# Substitutions in a minibinder against a Bacillaceae pullulanase

The target is a Bacillaceae pullulanase, possibly a single domain of it: MEITSHTVEKIEDPTGILIGDRYEFILQIEVPEDDDLYSEKGVYLKAIIAAVDDAVRVAQYQFFENVTNEYIDLELEDDEKEFIADYCKQQLE

The starting design is an 89-residue helical minibinder: SLSELERIKLAFKEVLDELAENGTPSEAKIRRFLDEIKNSKYGVAYETAKKLMYDPRYYESLADMAQRGKSDEAIKRLEAFLKRELAAQ

Folding the sequences together gives this model.
Amino acid sequence: MEITSHTVEKIEDPTGILIGDRYEFILQIEVPEDDDLYSEKGVYLKAIIAAVDDAVRVAQYQFFENVTNEYIDLELEDDEKEFIADYCKQQLE
Amino acid sequence: SLSELERIKLAFKEVLDELAENGTPSEAKIRRFLDEIKNSKYGVAYETAKKLMYDPRYYESLADMAQRGKSDEAIKRLEAFLKRELAAQ
């Protein structure tokens, strides 16, 4: 799994109830052709990233196919979540 | 008898308890919480509170606060929010 580009937008909490900050990342993902996530059109991940103090986690995520924007019902493994969280943390620093 | 603010706080605590236990909010308890705001002097805060409670991008964060034992902090922040909205009216 490789991240080739991203966008990021900070999500506002107008109530102020939530601790920390949240960001929506859109990550362009590349995987080998034999991966279940593979698509000739490419895939992207919409992830909600929660940043509390120095800790960053993937709070929510969904995969989509580029061009069609069709939802892909696949899960991140724990090591992939950690990889995504670490990547996003670096972009927020 | 309980004040309007205390009823709102108790209704919110029930939402947080269910999130901590089940990971997903009960529609009925969310509606009760929002109705307590709407039918109080804090009614100006209703639309903003509704946005938080029905935006799935916030659900994990609310559940995380409850599961980490931070429900009292969330309730404190709710009170501050309600008071800010009332004062800005």
């Amino acid at each position: 799994m490789e991240i080739t580009s991203h966008t990021v937008e900070k999500i506002e909490d107008p109530t102020g109830i939530l601790i920390g900050d949240r960001y929506e990342f859109i990550l362009q993902i590349e995987v080998p052709e034999d991966d279940d996530l593979y698509s000739e059109k490419g895939v992207y991940l919409k992830a909600i990233i929660a940043a509390v103090d120095d800790a960053v986690r993937v709070a929510q995520y969904q995969f989509f196919e580029n061009v069609t924007n069709e939802y892909i019902d696949l899960e991140l493994e724990d090591d992939e979540k950690e990889f995504i969280a670490d990547y996003c943390k670096q972009q927020l620093e | 008898s309980l004040s309007e603010l205390e009823r709102i706080k108790l209704a919110f605590k029930e939402v947080l308890d269910e999130l901590a236990e089940n990971g997903t909010p009960s529609e009925a308890k969310i509606r009760r919480f929002l109705d307590e705001i709407k039918n109080s002097k804090y009614g100006v805060a209703y639309e903003t509170a509704k946005k938080l409670m029905y935006d799935p991008r916030y659900y994990e964060s609310l559940a995380d606060m409850a599961q980490r034992g931070k429900s009292d902090e969330a309730i404190k922040r709710l009170e501050a929010f309600l008071k800010r909205e009332l004062a800005a009216q």

The site comprises a target loop, Ile11 to Ile19, and neighbouring strands bearing Arg22, Ile48, Arg57 and Ala59. The binder meets it mainly through helices 4 and 5. All structures and binding outcomes here are computed predictions, with no measurements behind them.

Each variant makes one substitution in the template, the best binder so far, and is compared with it.

## Glu60Ala

Binder Glu60, on helix 4, forms a salt bridge with target Arg57 and rests against target Ala59. If Glu60Ala is introduced, the predicted verdict for binding is improvement. Alanine only grazes target Ile48 and Gln60, so the contacts do not explain the gain; possibly the glutamate costs more to desolvate than its bridge repays. Ala60 is carried forward.

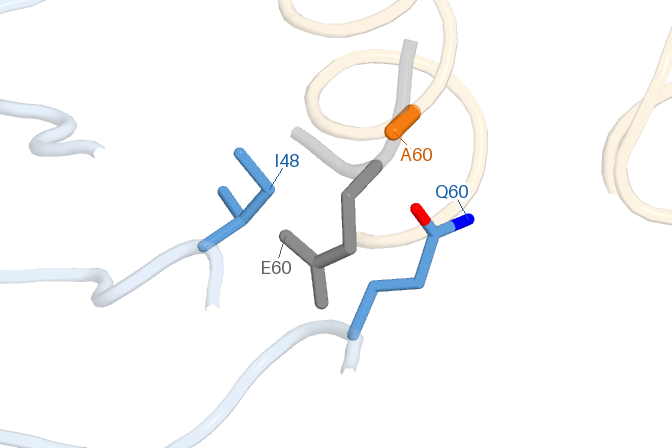
Glu60Ala near target Ile48 and Gln60, with the old binder overlaid on the new pose, the old side chain gray, the new one orange and target residues blue. In every panel, a dashed line is a polar contact in that particular model; the text goes by what most predictions agree on, which may be fewer bonds.

## Phe81Leu

On helix 5, binder Phe81 lies against target Thr15. What Phe81Leu produces is much weaker predicted binding. Leucine still meets Thr15, but among other shifts, binder Thr48 leaves target Pro14 and binder Tyr58 loses its hydrogen bond to target Asp13. The broad ring may seat the loop better, and Phe81 stays.

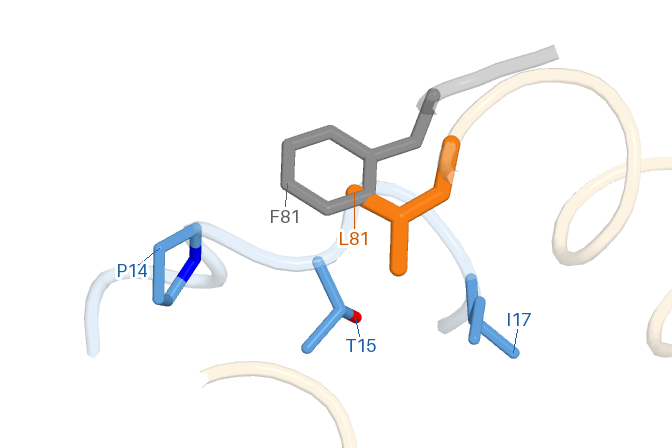
Phe81Leu with target Pro14, Thr15 and Ile17.

## Glu73Asp

Binder Glu73, on helix 5, touches target Ile19. Glu73Asp registers as essentially no change from the template in computed binding. The shorter side chain keeps both charge and contact, suggesting that the extra length matters little. The template keeps glutamate.

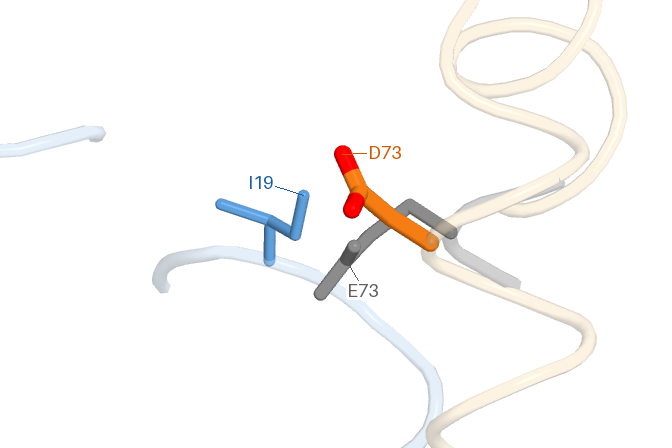
Glu73Asp beside target Ile19.

## Phe81Ile

Isoleucine replaces the binder's Phe81 ring, which contacts target Thr15. The takeaway for Phe81Ile is that predicted binding deteriorates sharply. Ile81 reaches Thr15, while binder Thr48 again parts from target Pro14. Hydrophobicity alone appears insufficient here, and the substitution is dropped.

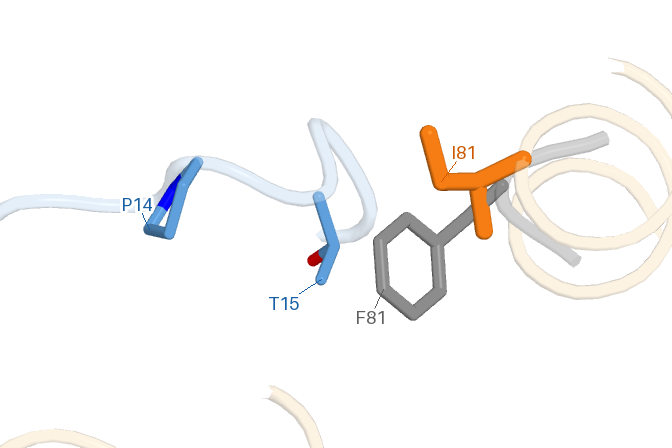
Phe81Ile with target Pro14 and Thr15.

## Ser61Val

Binder Ser61, on helix 4, sits against target Leu18 and Arg22. Should Ser61Val be adopted, the target is expected to be held far more weakly. Valine keeps both neighbours, though binder Thr48 loses target Pro14. A branched, nonpolar group probably fits poorly in a spot suited to a small hydroxyl, so serine remains.

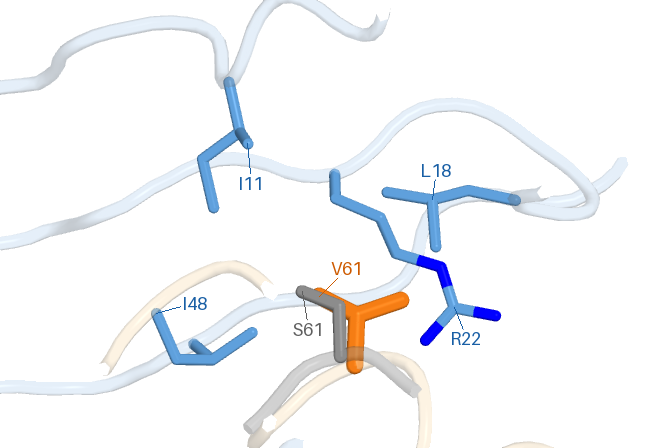
Ser61Val among target Ile11, Leu18, Arg22 and Ile48.

## Tyr58Trp

In the template, Tyr58 on helix 4 hydrogen-bonds to target Asp13 and Thr15 and leans on Asp13 and Leu18. Under Tyr58Trp, modelled binding to the target is better. Tryptophan gives up the Thr15 bond, keeps the other contacts and adds target Ile17. Its larger ring likely covers more of the hydrophobic loop while still donating a hydrogen bond. Trp58 joins the template.

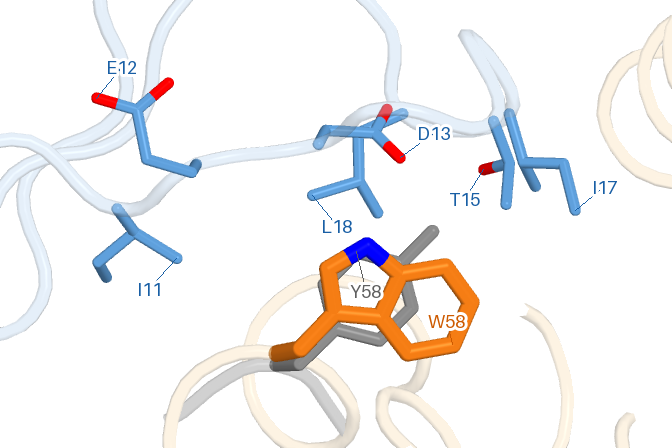
Tyr58Trp with target Ile11, Glu12, Asp13, Thr15, Ile17 and Leu18.

## Ser61Leu

Leucine takes the place of binder Ser61, next to target Leu18 and Arg22. If Ser61Leu is introduced, the predicted verdict is severe impairment of binding. Leucine additionally reaches target Ile48 and Ala50, but binder Asp64 loses its salt bridge to target Arg22. As with valine, nonpolar bulk seems to crowd this position, even when it adds contacts. Serine stays.

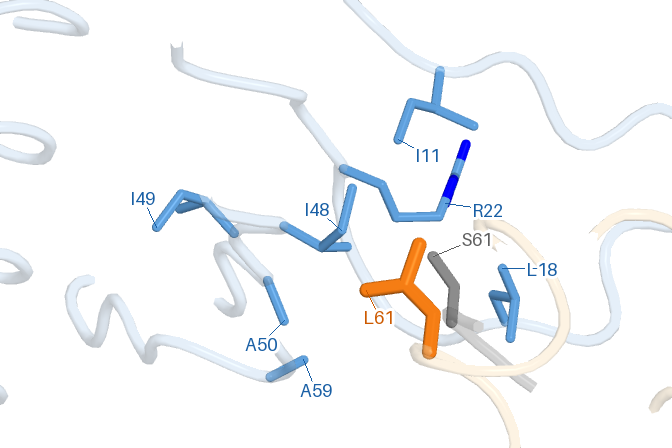
Ser61Leu amid target residues including Leu18, Arg22, Ile48 and Ala50.

## Phe81Val

This variant shrinks binder Phe81, the neighbour of target Thr15, to valine. What Phe81Val produces in the prediction is far weaker binding. The Thr15 contact survives, but binder Phe12 and Thr48 lose target Ile17 and Pro14, respectively. Together with leucine and isoleucine, this suggests that the ring supports the surrounding interface. It is retained.

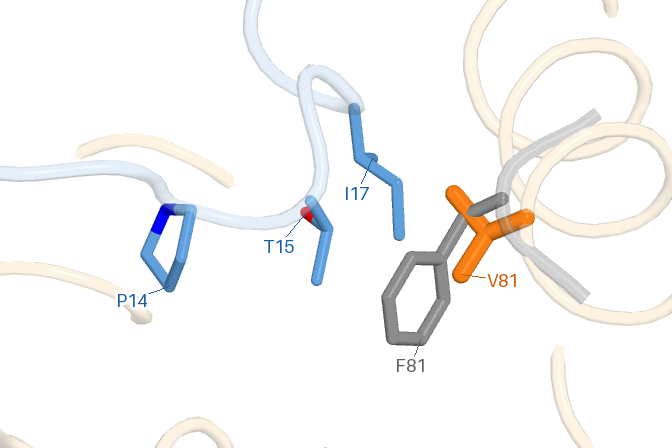
Phe81Val with target Pro14, Thr15 and Ile17.

## Asp64Trp

Binder Asp64, on helix 4, forms salt bridges with target Arg22 and Arg57 and touches target Ala59. Asp64Trp registers as a large regression in predicted binding. Tryptophan lies against target Ala50, Arg57 and Ala59, but its nonpolar surface apparently cannot replace the lost charge pairing. The template keeps aspartate.

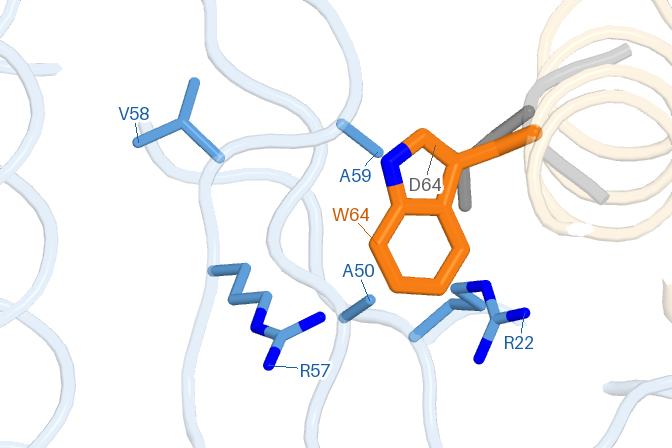
Asp64Trp with target Arg22, Ala50, Arg57, Val58 and Ala59.

## Arg77Tyr

From helix 5, binder Arg77 hydrogen-bonds to the target backbone at Gly16 and Leu18 and runs along target Ile17 and Ile19. The takeaway for Arg77Tyr is that computed binding deteriorates. Tyrosine preserves the isoleucine contacts but not the backbone bonds, the likely source of the loss. It is not kept.

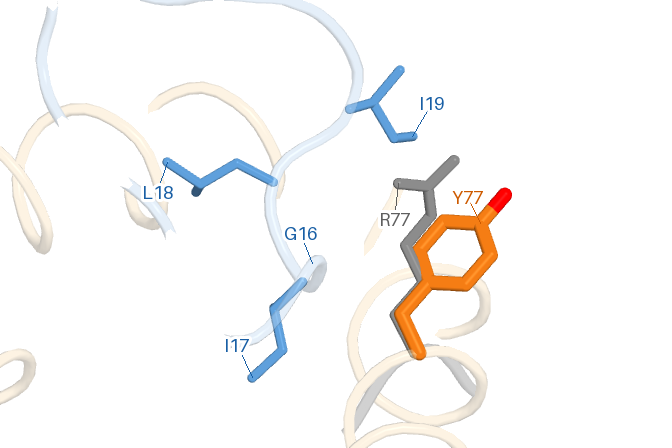
Arg77Tyr beside target Gly16 through Ile19.

## Met65Asn

Binder Met65, on helix 4, covers target Leu18 and Ile19. Should Met65Asn be adopted, the target is predicted to be held about equally tightly. Asparagine leaves Leu18 but still touches Ile19 and hydrogen-bonds to its backbone, plausibly an even trade. Binder Lys70 loses target Ile19 and binder Thr48 loses target Pro14, so the latter contact alone is unlikely to explain earlier setbacks. Methionine remains.

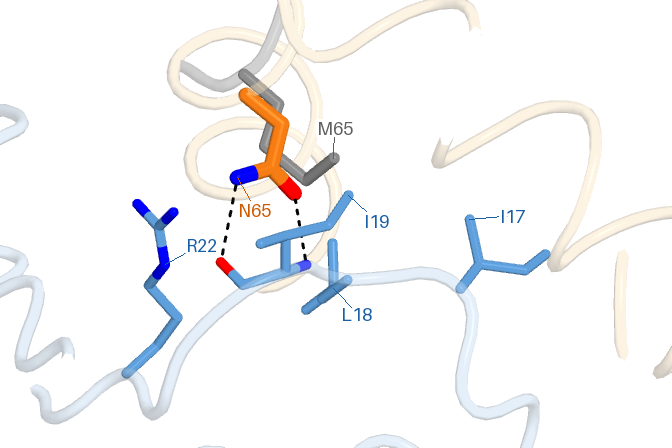
Met65Asn with target Ile17, Leu18, Ile19 and Arg22.

## Arg77Met

Methionine replaces binder Arg77, which bonds to the target's loop backbone and contacts its Ile17 and Ile19. Under Arg77Met, predicted binding is worse. Only the Ile17 contact remains. A long, flexible side chain without hydrogen-bond donors seems inadequate, and arginine stays.

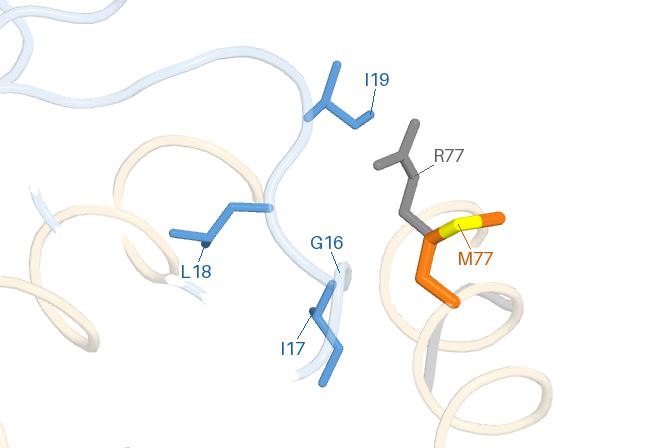
Arg77Met beside target Gly16 through Ile19.

## Arg77His

Here binder Arg77, the backbone partner of target Gly16 and Leu18, becomes histidine. If Arg77His is introduced, the computed verdict for binding is impairment. Histidine bonds to the target backbone at Gly16 and Ile17 and touches Ile17, but misses Leu18 and Ile19. The position probably needs arginine's reach as well as its donors, and the template is unchanged.

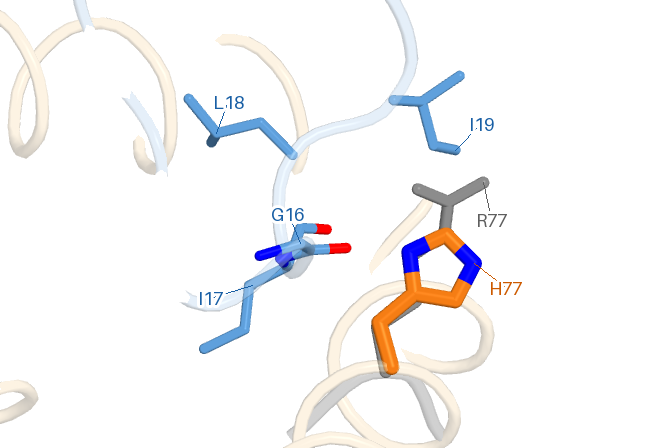
Arg77His beside target Gly16 through Ile19.

## Leu78Phe

Binder Leu78, on helix 5, abuts target Ile17. What Leu78Phe produces is weaker modelled binding. Phenylalanine also meets Ile17, and binder Arg77 settles against target Gly16, so the contacts offer no clear cause. The ring may simply fit less comfortably. Leucine is retained.

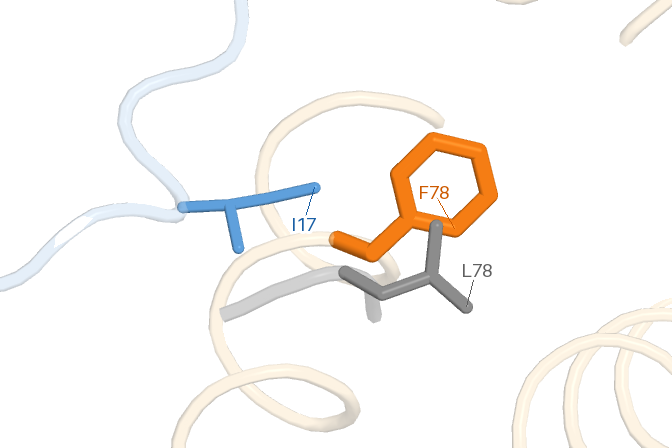
Leu78Phe next to target Ile17.

## Leu62Thr

On helix 4, binder Leu62 makes a hydrophobic contact with target Leu18. Leu62Thr registers as a steep regression from the template in predicted binding. The shorter, more polar threonine scarcely reaches Leu18, probably leaving a gap, and is also less favourable in a helix. Leu62 stays.

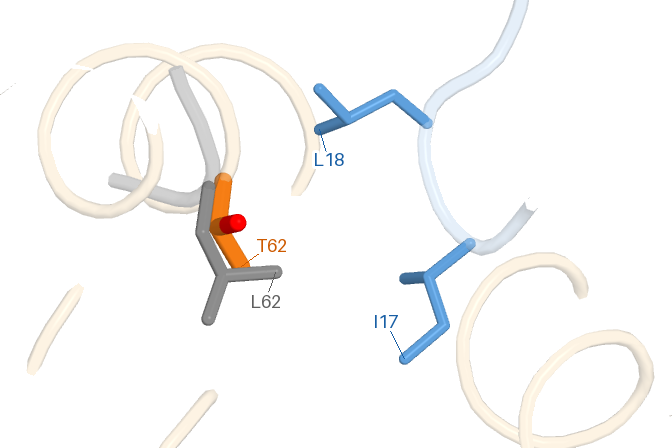
Leu62Thr with target Ile17 and Leu18.

## Ala28Lys

Binder Ala28, on helix 2, has no persistent contact with the target. The takeaway for Ala28Lys is that predicted binding holds about steady. Lysine finds no lasting partner either, presumably being too far from the site, and is not carried forward.

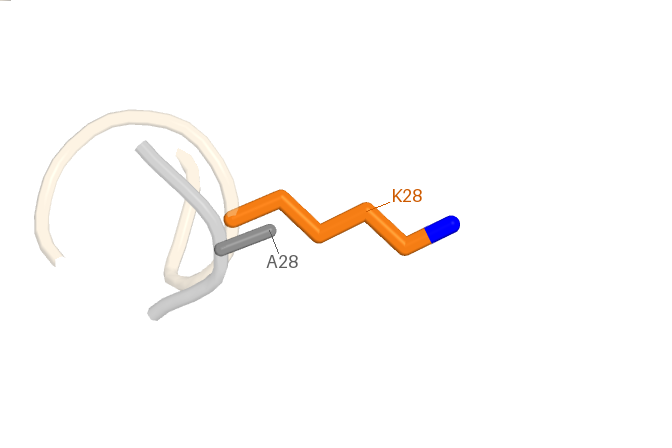
Ala28Lys, with no target residue close enough to draw.

## Lys70Arg

Binder Lys70, on helix 5, rests on target Ile19. Should Lys70Arg be adopted, the expected hold on the target is much the same. Arginine preserves the charge and the contact, which likely makes the two interchangeable here. The template keeps lysine.

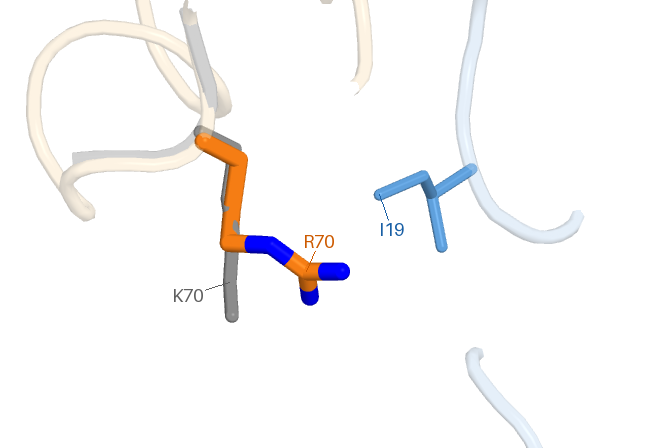
Lys70Arg beside target Ile19.

## Trp58Asn

Binder Trp58 hydrogen-bonds to target Asp13 and spreads across Asp13, Ile17 and Leu18. Under Trp58Asn, computed binding is far worse. Asparagine merely brushes target Ile11 and Leu18. Nearby contacts rearrange, with binder Leu52 shifting onto target Ile17 and Leu18 and binder Asp64 losing its bridge to target Arg22. A small amide apparently cannot fill an aromatic ring's space, so tryptophan remains.

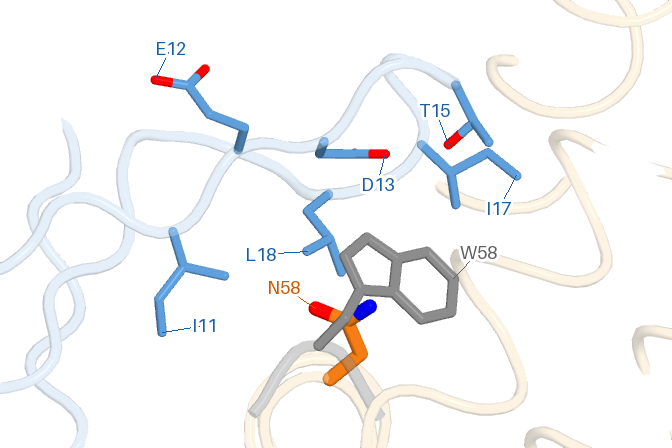
Trp58Asn with target Ile11, Glu12, Asp13, Thr15, Ile17 and Leu18.

## Tyr59Ile

Binder Tyr59 lies on helix 4 without consistently touching the target. If Tyr59Ile is introduced, the predicted verdict for binding is improvement. Isoleucine makes no stable target contact either, leaving the gain unexplained, though an effect on the binder's own helix packing is possible. Ile59 is carried forward.

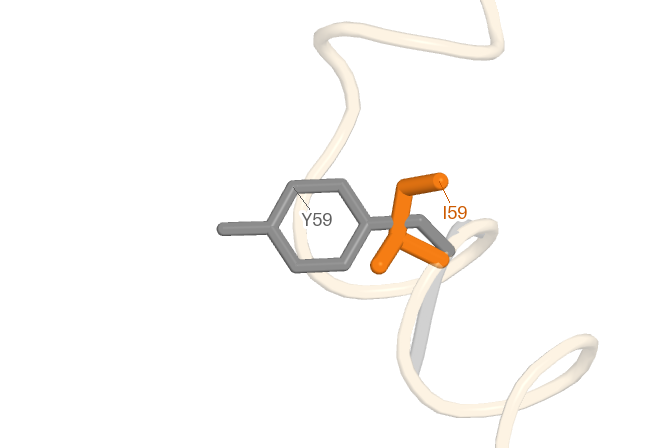
Tyr59Ile, with no target residue near enough to show.

## Tyr58Trp/Tyr59Ile/Glu60Ala

The best design overall combines these substitutions, has a confidently modelled interface and is predicted to bind far better than the start.

Its sequence is: SLSELERIKLAFKEVLDELAENGTPSEAKIRRFLDEIKNSKYGVAYETAKKLMYDPRWIASLADMAQRGKSDEAIKRLEAFLKRELAAQ

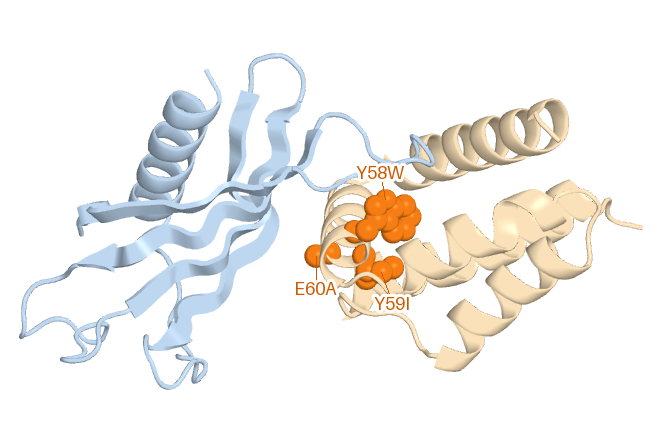
The final complex, with the target pale blue, the binder pale orange and the Tyr58Trp/Tyr59Ile/Glu60Ala side chains as orange spheres.

## What the target wants from a binder

The predictions favor closely fitted hydrophobic cover for the target loop around Thr15, Ile17 and Leu18. On the binder, that means a large aromatic at 58, preferably tryptophan, leucine at 62 and 78, and phenylalanine at 81. They also favor specific polar residues: arginine at 77 to reach the loop backbone, a small serine at 61, and aspartate at 64 to pair with target Arg22 and Arg57.

Binder Ala60 is preferred over a salt-bridging glutamate, and Ile59 over tyrosine, for reasons the contacts leave open. Binder positions 28, 65, 70 and 73 each tolerate the one alternative tried.

The changes to avoid, on these predictions, are smaller non-aromatic residues at 58 or 81, nonpolar bulk at 61, a short polar residue at 62, an aromatic at 64 or 78, and replacement of Arg77.